Tuning a minibinder against FliW

The starting design is a 67-residue minibinder that lays three helices and a short strand against its target, the bacterial flagellar assembly factor FliW.

Target: MKRYVFIEETAYAPFLWMQSLEDPHLCFVVVNPLEFLASYQIDVKPVEIQSLELSDLSQARILSIVVVREDPALITANLQGPLIINPATCQGKQVVLLTDRYHTRHYILQEAGQLQSEAPDTRGE

Starting design: RPPEEENRRVVEKLRQLKAATSDPEAREGFQEAIERFERGGFWAAALAAQSESPDYSVDYFREFLLR

Predicted starting complex, target first:
Amino acid sequence: MKRYVFIEETAYAPFLWMQSLEDPHLCFVVVNPLEFLASYQIDVKPVEIQSLELSDLSQARILSIVVVREDPALITANLQGPLIINPATCQGKQVVLLTDRYHTRHYILQEAGQLQSEAPDTRGE
Amino acid sequence: RPPEEENRRVVEKLRQLKAATSDPEAREGFQEAIERFERGGFWAAALAAQSESPDYSVDYFREFLLR
């Protein structure tokens, strides 16, 4: 069983820092995909969520792993492999969606309907 | 306000978490995160860390704390 801590700070919303407690070198940036893709749908086998003691996904917290790049237009989220978390038990796992609608590299800014927006440290001016 | 102040807030949260645990591996993880944040802030720390496996797959893990 692996343990993680999620760190949230308003200036970096909607992104969170996910830090492994067992492997100091293992950490991720994660984001709620509904923040940039309101149509995001999770299609998984019921057994995937039963192991988390969930009866349905309305009780779950959903996060996607982000790949960070120096150019903010190239930052992606893995929408095919979201993290599903039961906040009542603090248990979570990564699942692979049944649909082929999503991939592992969705450009977050393109999905949000903006082709160009600045990240805090990437302005060319 | 400047990003440095908000990076300091994240570092302070990490220091509090480190102080609250006696688990040696957890303490090391918090210290590593502190050092990465102090070096370049959230995004620079993320760029440095993701060389390790950004598409990490796990069968099961436990979420501990959200702040």

Binder helix 1 runs along target V5, I7, E9 and Y12, helix 2 sits near L21 and P24, and helix 3 covers F15, W17 and V68. The strand pairs with the target's backbone, setting binder F61 among target Y4, F6, M18 and L83. All structures and binding outcomes here come from computation, not experiment.

1. What does F42H+L47I+D55E, in helix 3 and the following loop, do to the starting design? It is predicted to weaken binding and is dropped. Originally, binder F42 nestles among target Y12, F15, L16, W17 and V29, binder L47 rests on target V68, R69 and E70, and binder D55 is peripheral. The variant cannot be placed reliably, so its contacts are unknown. Histidine may be too polar for that hydrophobic patch, though no mutation is isolated.

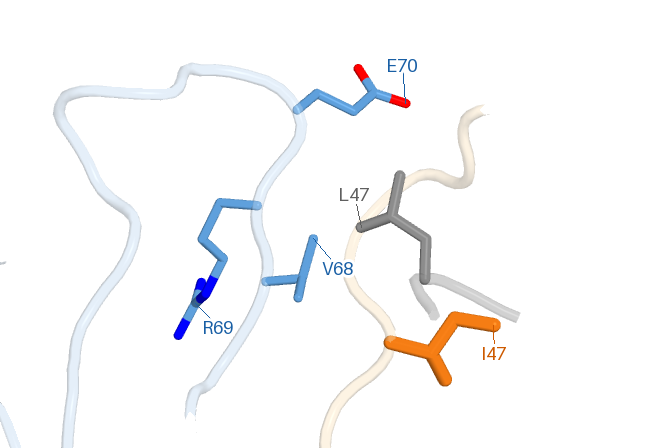
L47I, overlaid on the earlier pose, with the old side chain gray, the new one orange, and target V68, R69 and E70 blue. Only one of the repeated predictions is pictured each time, with dashes for its possible hydrogen bonds; the text goes by what most predictions agree on, which may be fewer bonds.

2. Does removing a charge from helix 3 with E52N matter? It is predicted to leave binding about the same, so the starting design stays. Both side chains only graze target H25, which may explain the indifference, although the binder shifts and trades some contacts elsewhere.

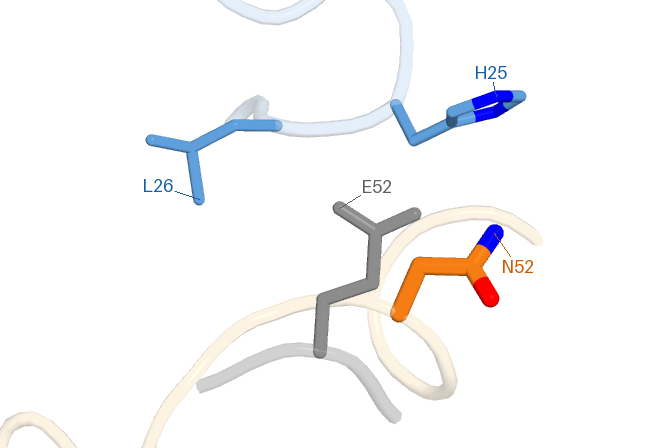
E52N beside target H25 and L26.

3. How does L14I+F42Y+L66K fare? The set is predicted to impair binding and is discarded. Beforehand, binder L14 in helix 1 leans on target I7, while binder L66 in the tail brushes target F6. No dependable pose emerges afterward. Tyrosine keeps the ring at binder position 42 but adds a hydroxyl, which the patch around target W17 may tolerate poorly.

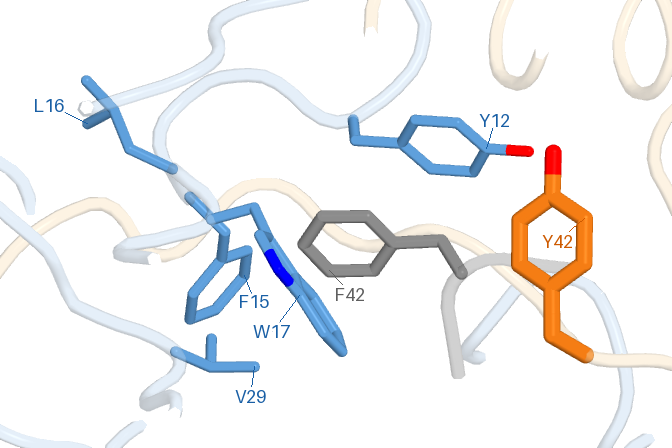
F42Y, overlaid on the earlier pose, among target Y12, F15, L16, W17 and V29.

4. What follows from E32L+F42K+R67K? Binding is predicted to weaken, and the starting design remains. Leucine cannot reproduce the side-chain hydrogen bond from binder E32, in helix 2, to target H25, and lysine at binder position 42 brings charge to a nonpolar site. Either seems costlier than the conservative tail mutation, but the new pose is too uncertain to tell.

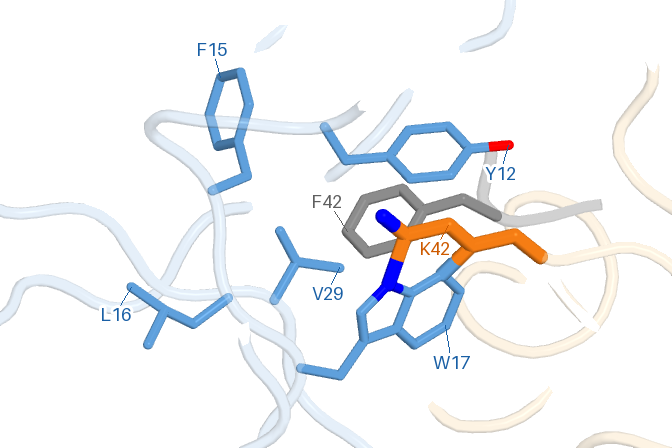
F42K with target Y12, F15, L16, W17 and V29.

5. What about E6F+G29V+E52D, one mutation in each helix? It is predicted to impair binding and is set aside. Binder E6 originally touches target A11, while binder G29 and E52 hardly reach the target. Valine might crowd the space glycine leaves near target Q19 and P24, but without a trustworthy pose the cause stays open.

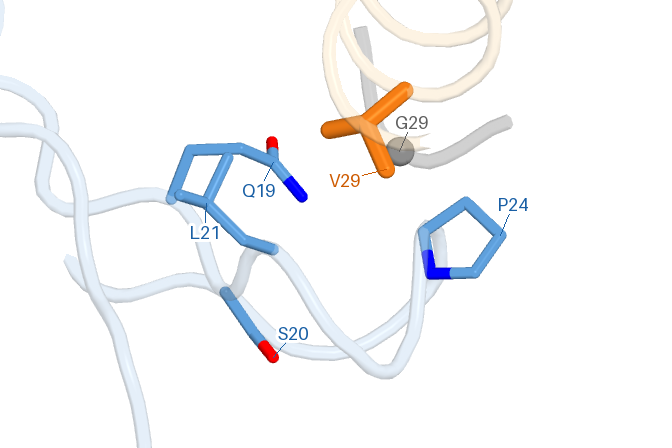
G29V near target Q19, S20, L21 and P24.

6. Does L14M+P54R+F64L change the picture? Predicted binding holds roughly level, and the set is not kept. Binder M14 reaches target W17 instead of I7, and binder R54, in a loop, finds no lasting partner. Just past the strand, binder L64 gives up target R3 and L21 but keeps V5 and adds a backbone hydrogen bond to F6. Gains and losses may cancel.

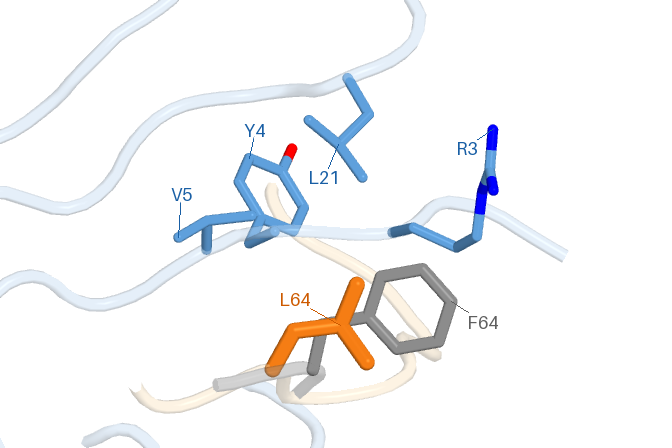
F64L beside target R3, Y4, V5 and L21.

7. What does L14Y do in helix 1? It is predicted to strengthen binding and gives the best design so far. Where leucine lay against target I7, tyrosine hydrogen-bonds to target W17 and Q19 and rests on Q19. A ring tipped with a hydroxyl appears to suit this partly polar spot. The binder also shifts, and the backbone of its R9 and V10 now hydrogen-bonds to target E9.

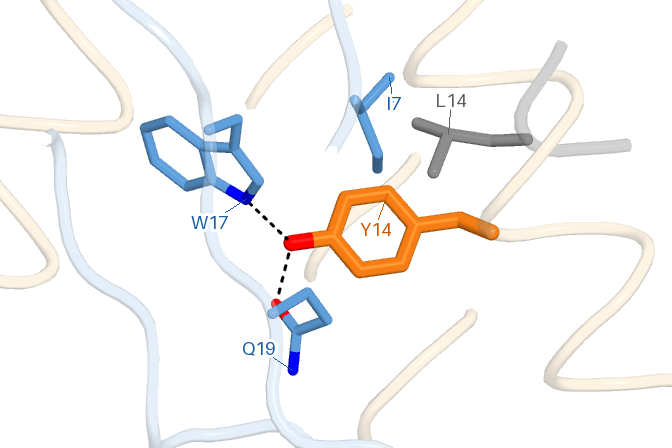
L14Y with target I7, W17 and Q19.

8. With L14Y in place, what comes of E6A in the same helix? Binding is predicted to stay much the same, so glutamate remains. Binder E6 touches target A11 and makes a backbone hydrogen bond to Y12. Alanine lies against target E9 and Y12, while binder N7 takes over that bond. The acidic side chain seems dispensable.

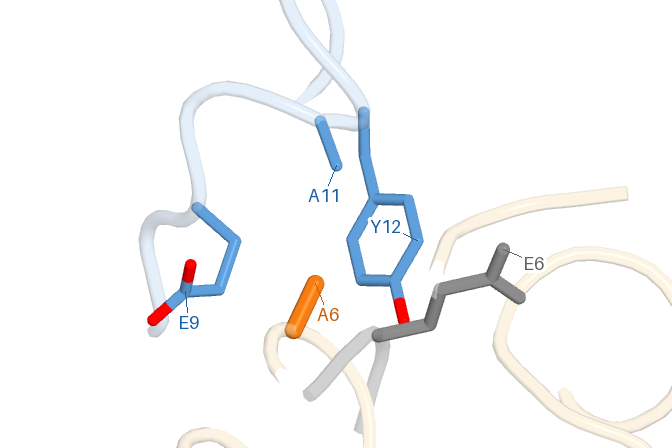
E6A beside target E9, A11 and Y12.

9. How does helix 3 respond to Q50R? The mutation is predicted to make little difference and is not adopted. Glutamine contacts target V67 and V68 and hydrogen-bonds to the V68 backbone. Arginine instead meets target L26 and F28, with a backbone bond to C27, apparently exchanging one foothold for a comparable one.

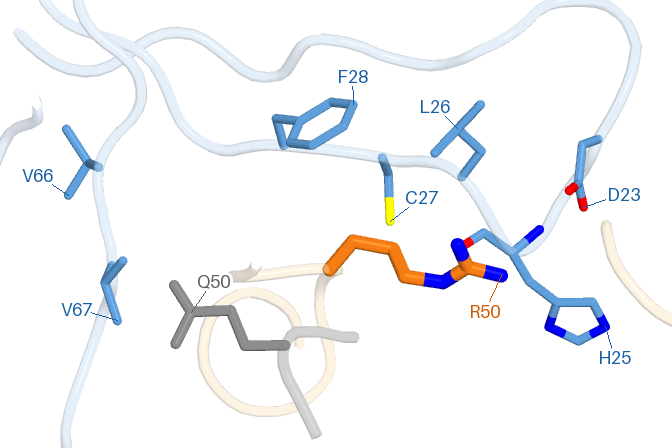
Q50R among target L26, C27, F28 and V67.

10. What is the effect of E6W+E52A+F64G? It is predicted to weaken binding greatly and is rejected. In the best design so far, binder F64 occupies the pocket lined by target Y4, M18, L83 and I85, roughly where binder F61 began. Glycine would leave that pocket unfilled and loosen the backbone. This is a plausible cause, but the variant has no reliable pose and the helix mutations may contribute.

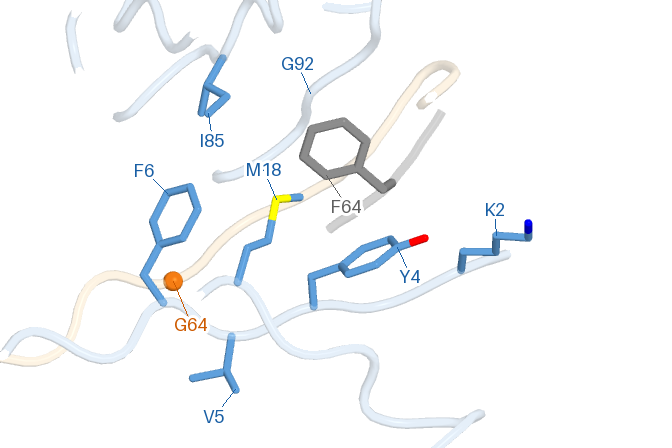
F64G, overlaid on the earlier pose, with target Y4, F6, M18, I85 and G92.

11. Where does Q50L+D59Q+F61V lead? It is predicted to impair binding and goes no further. On the strand, binder F61 contacts target Y4, M18, F28, I65 and L83, of which valine reaches only Y4 and F28. Binder L50 loses the hydrogen bond to target V68, and binder Q59, in the loop, merely skims target Q94. The smaller side chain and the missing bond could both matter.

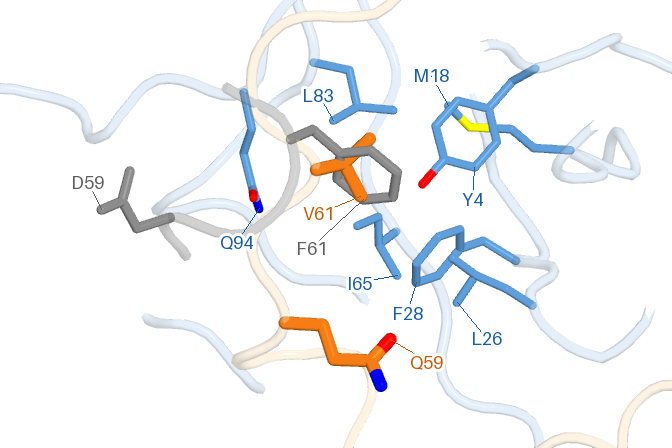
F61V and D59Q with target Y4, M18, F28, L83 and Q94.

12. What happens with Y56E, in the loop before the strand? It is predicted to improve binding and is carried forward. Neither side chain holds a steady target contact, so there is no direct explanation. Nearby binder E52 gains contact with target V67 and a salt bridge to R69, suggesting an indirect effect through the loop's shape.

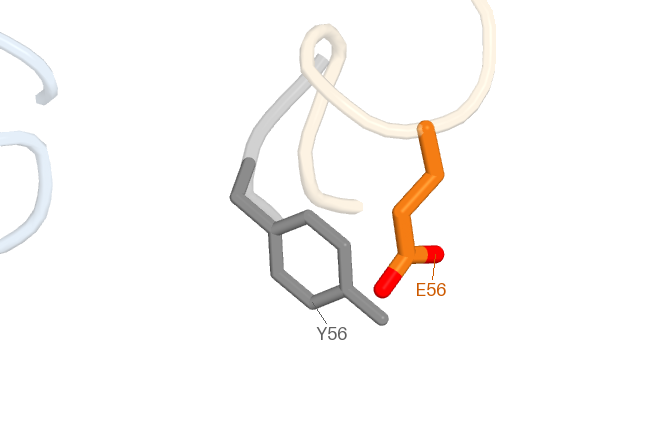
Y56E, with the old binder overlaid on the new pose and no target residue near enough to draw.

13. How does W43I+F61Q+L66W compare? It is predicted to weaken binding, leaving the best design so far unchanged. In helix 3, binder I43 loses target F15, keeps V68 and picks up E70. Binder Q61 abandons phenylalanine's hydrophobic contacts and its backbone bond to target Q94. Binder W66 newly reaches target R61 and L63, but that apparently cannot offset the aromatic contacts surrendered.

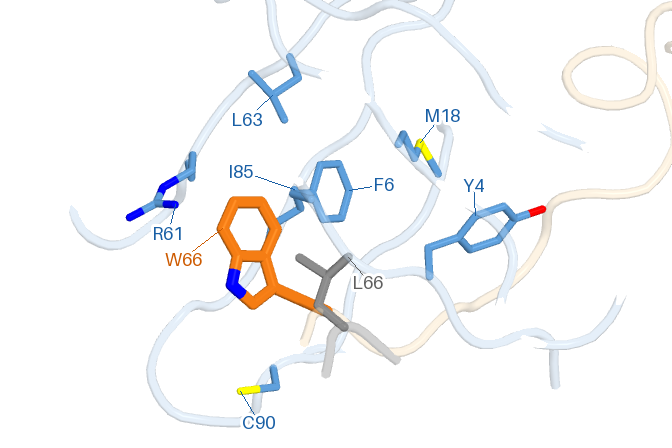
L66W among target F6, R61, L63, I85 and C90.

14. What does E6A+S51E+F64Q bring? It is predicted to impair binding and is dropped. Binder S51, in helix 3, hydrogen-bonds to the backbone of target H25 and C27, whereas glutamate holds nothing steadily. The pose shifts, and binder Q64 sits outside the hydrophobic pocket, by target Y4 and L21. Since E6A alone is neutral in round 8, the other mutations are likelier causes.

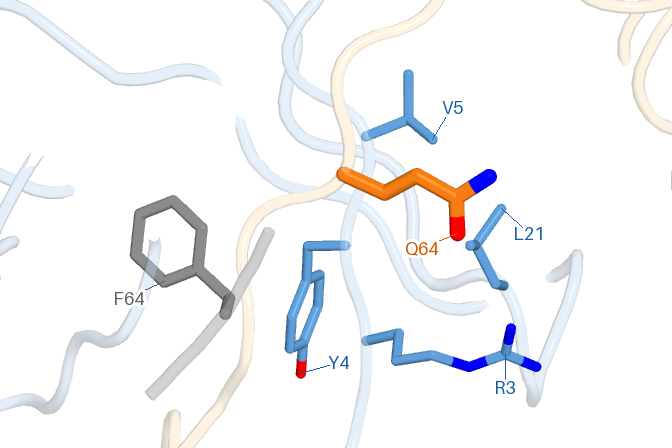
F64Q near target R3, Y4, V5 and L21, with the old binder overlaid on the new pose.

15. What results from R9I+V10I+Y60D? The set is predicted to strengthen binding greatly and becomes the best design so far. In helix 1, binder I9 retains the contacts with target E9, and binder I10 spans target I7 and E9 where valine covered only I7. In the loop, binder D60 lets go of target Y4 and L26. The pose shifts, bringing binder Y14 against target W17 and binder F30 against target Q19. A snugger helix and a released loop may both help, but their shares cannot be separated.

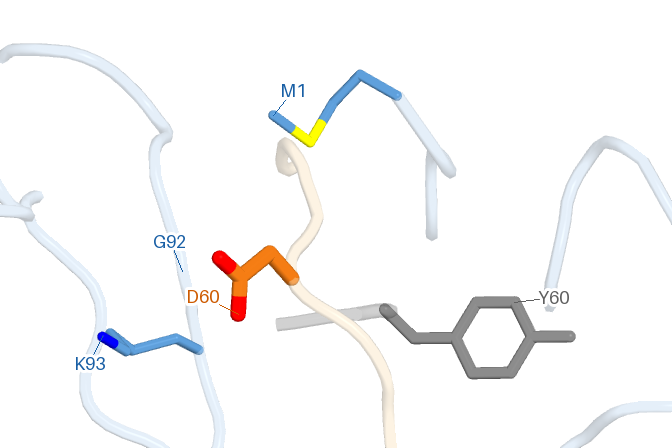
Y60D near target M1, G92 and K93, with the old binder overlaid on the new pose.

16. How does the design take Y14F+L47K+D60L? Binding is predicted to weaken sharply, and none is kept. Binder F14 still touches target W17 and Q19 but lacks the hydroxyl that bonded to them. Binder K47 gains a salt bridge to target E70 while losing R69, and binder L60 stays marginal. As the pose moves, binder V58 leaves target M18 and F28. The missing hydroxyl is a reasonable suspect, given round 7, though not an isolated one.

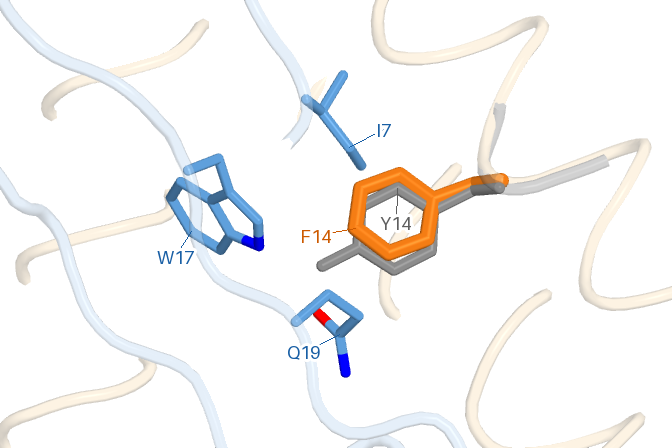
Y14F with target I7, W17 and Q19.

17. What does P3E+E6A+S53N do? It is predicted to improve binding, and all three mutations are retained. Early in helix 1, binder E3 reaches target Y12, whereas proline had no stable partner. Binder A6 loses glutamate's hydrogen bond to that tyrosine, but binder N7 supplies one and binder I10 joins the packing. Binder N53, in the loop, only brushes target H25 and L26. Closer wrapping of target Y12 may outweigh the contacts lost at target E9.

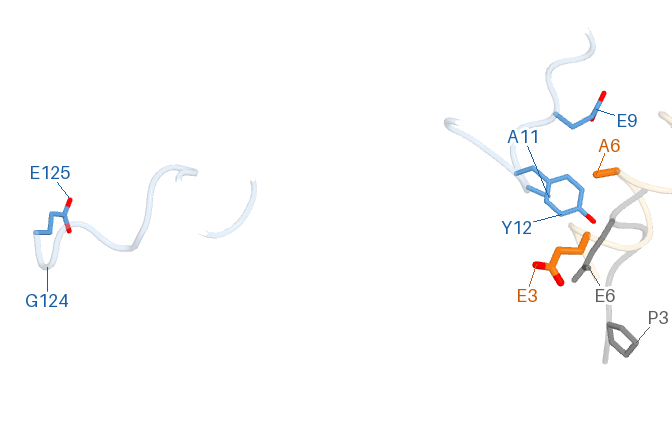
E6A and P3E with target E9, A11 and Y12.

18. And E3Y+I10L+L47G? This set is predicted to impair binding severely and is discarded. Binder Y3 still meets target Y12, but binder L10 loses target I7, and binder G47 forfeits target V68, R69 and E70. Binder F42 and W43 also shed contacts. Glycine may both remove packing and destabilize helix 3, while leucine may fit helix 1's site less well than isoleucine.

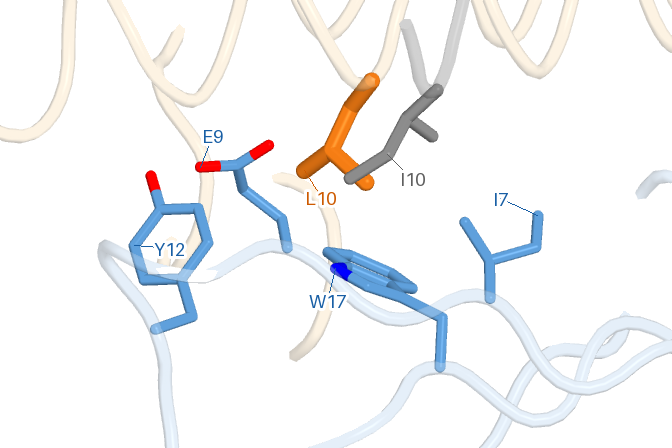
I10L among target I7, E9, Y12 and W17.

19. What does F42I do on its own? It is predicted to leave binding essentially unchanged, so phenylalanine stays. Isoleucine loses target F15 but keeps Y12, W17 and V29, and adds a backbone hydrogen bond to Y12. Alongside the histidine, tyrosine and lysine variants, this suggests that nonpolar character matters more here than a ring.

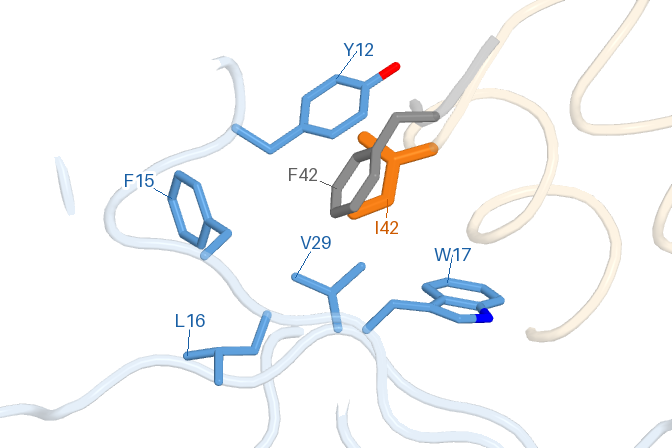
F42I with target Y12, F15, L16, W17 and V29.

The best design overall comes from round 17 and carries P3E+E6A+R9I+V10I+L14Y+S53N+Y56E+Y60D. It is predicted to bind far more strongly than the starting design, with a confidently modelled interface.

Final design: RPEEEANRIIVEKYRQLKAATSDPEAREGFQEAIERFERGGFWAAALAAQSENPDESVDDFREFLLR

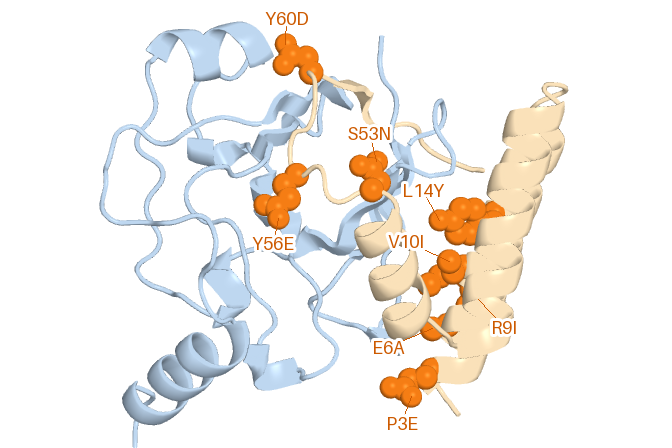
The final complex, with the target pale blue, the binder pale orange and the mutated side chains as orange spheres.

Along binder helix 1, the predictions favor tyrosine at position 14, hydrogen-bonding to target W17 and Q19, and isoleucine at 10 against target I7 and Y12, with binder E3, A6 and N7 gathered around that same Y12. In helix 3 they favor sizeable nonpolar side chains at 42, 43 and 47, covering target F15, W17, V29 and V68. They also favor a strand that pairs with the target's backbone and a phenylalanine in the pocket around target Y4, M18 and I85, supplied by binder F61 in the final pose and F64 in some earlier ones. Acidic residues suit binder loop positions 56 and 60, probably indirectly.

The predictions argue against polar or charged residues at binder position 42, small or polar replacements at 61 and 64, glycine at 47, and removing the hydroxyl at 14. Each of these cautions rests on combined mutations, so they are less certain than the predicted gains from L14Y and Y56E, each tested alone.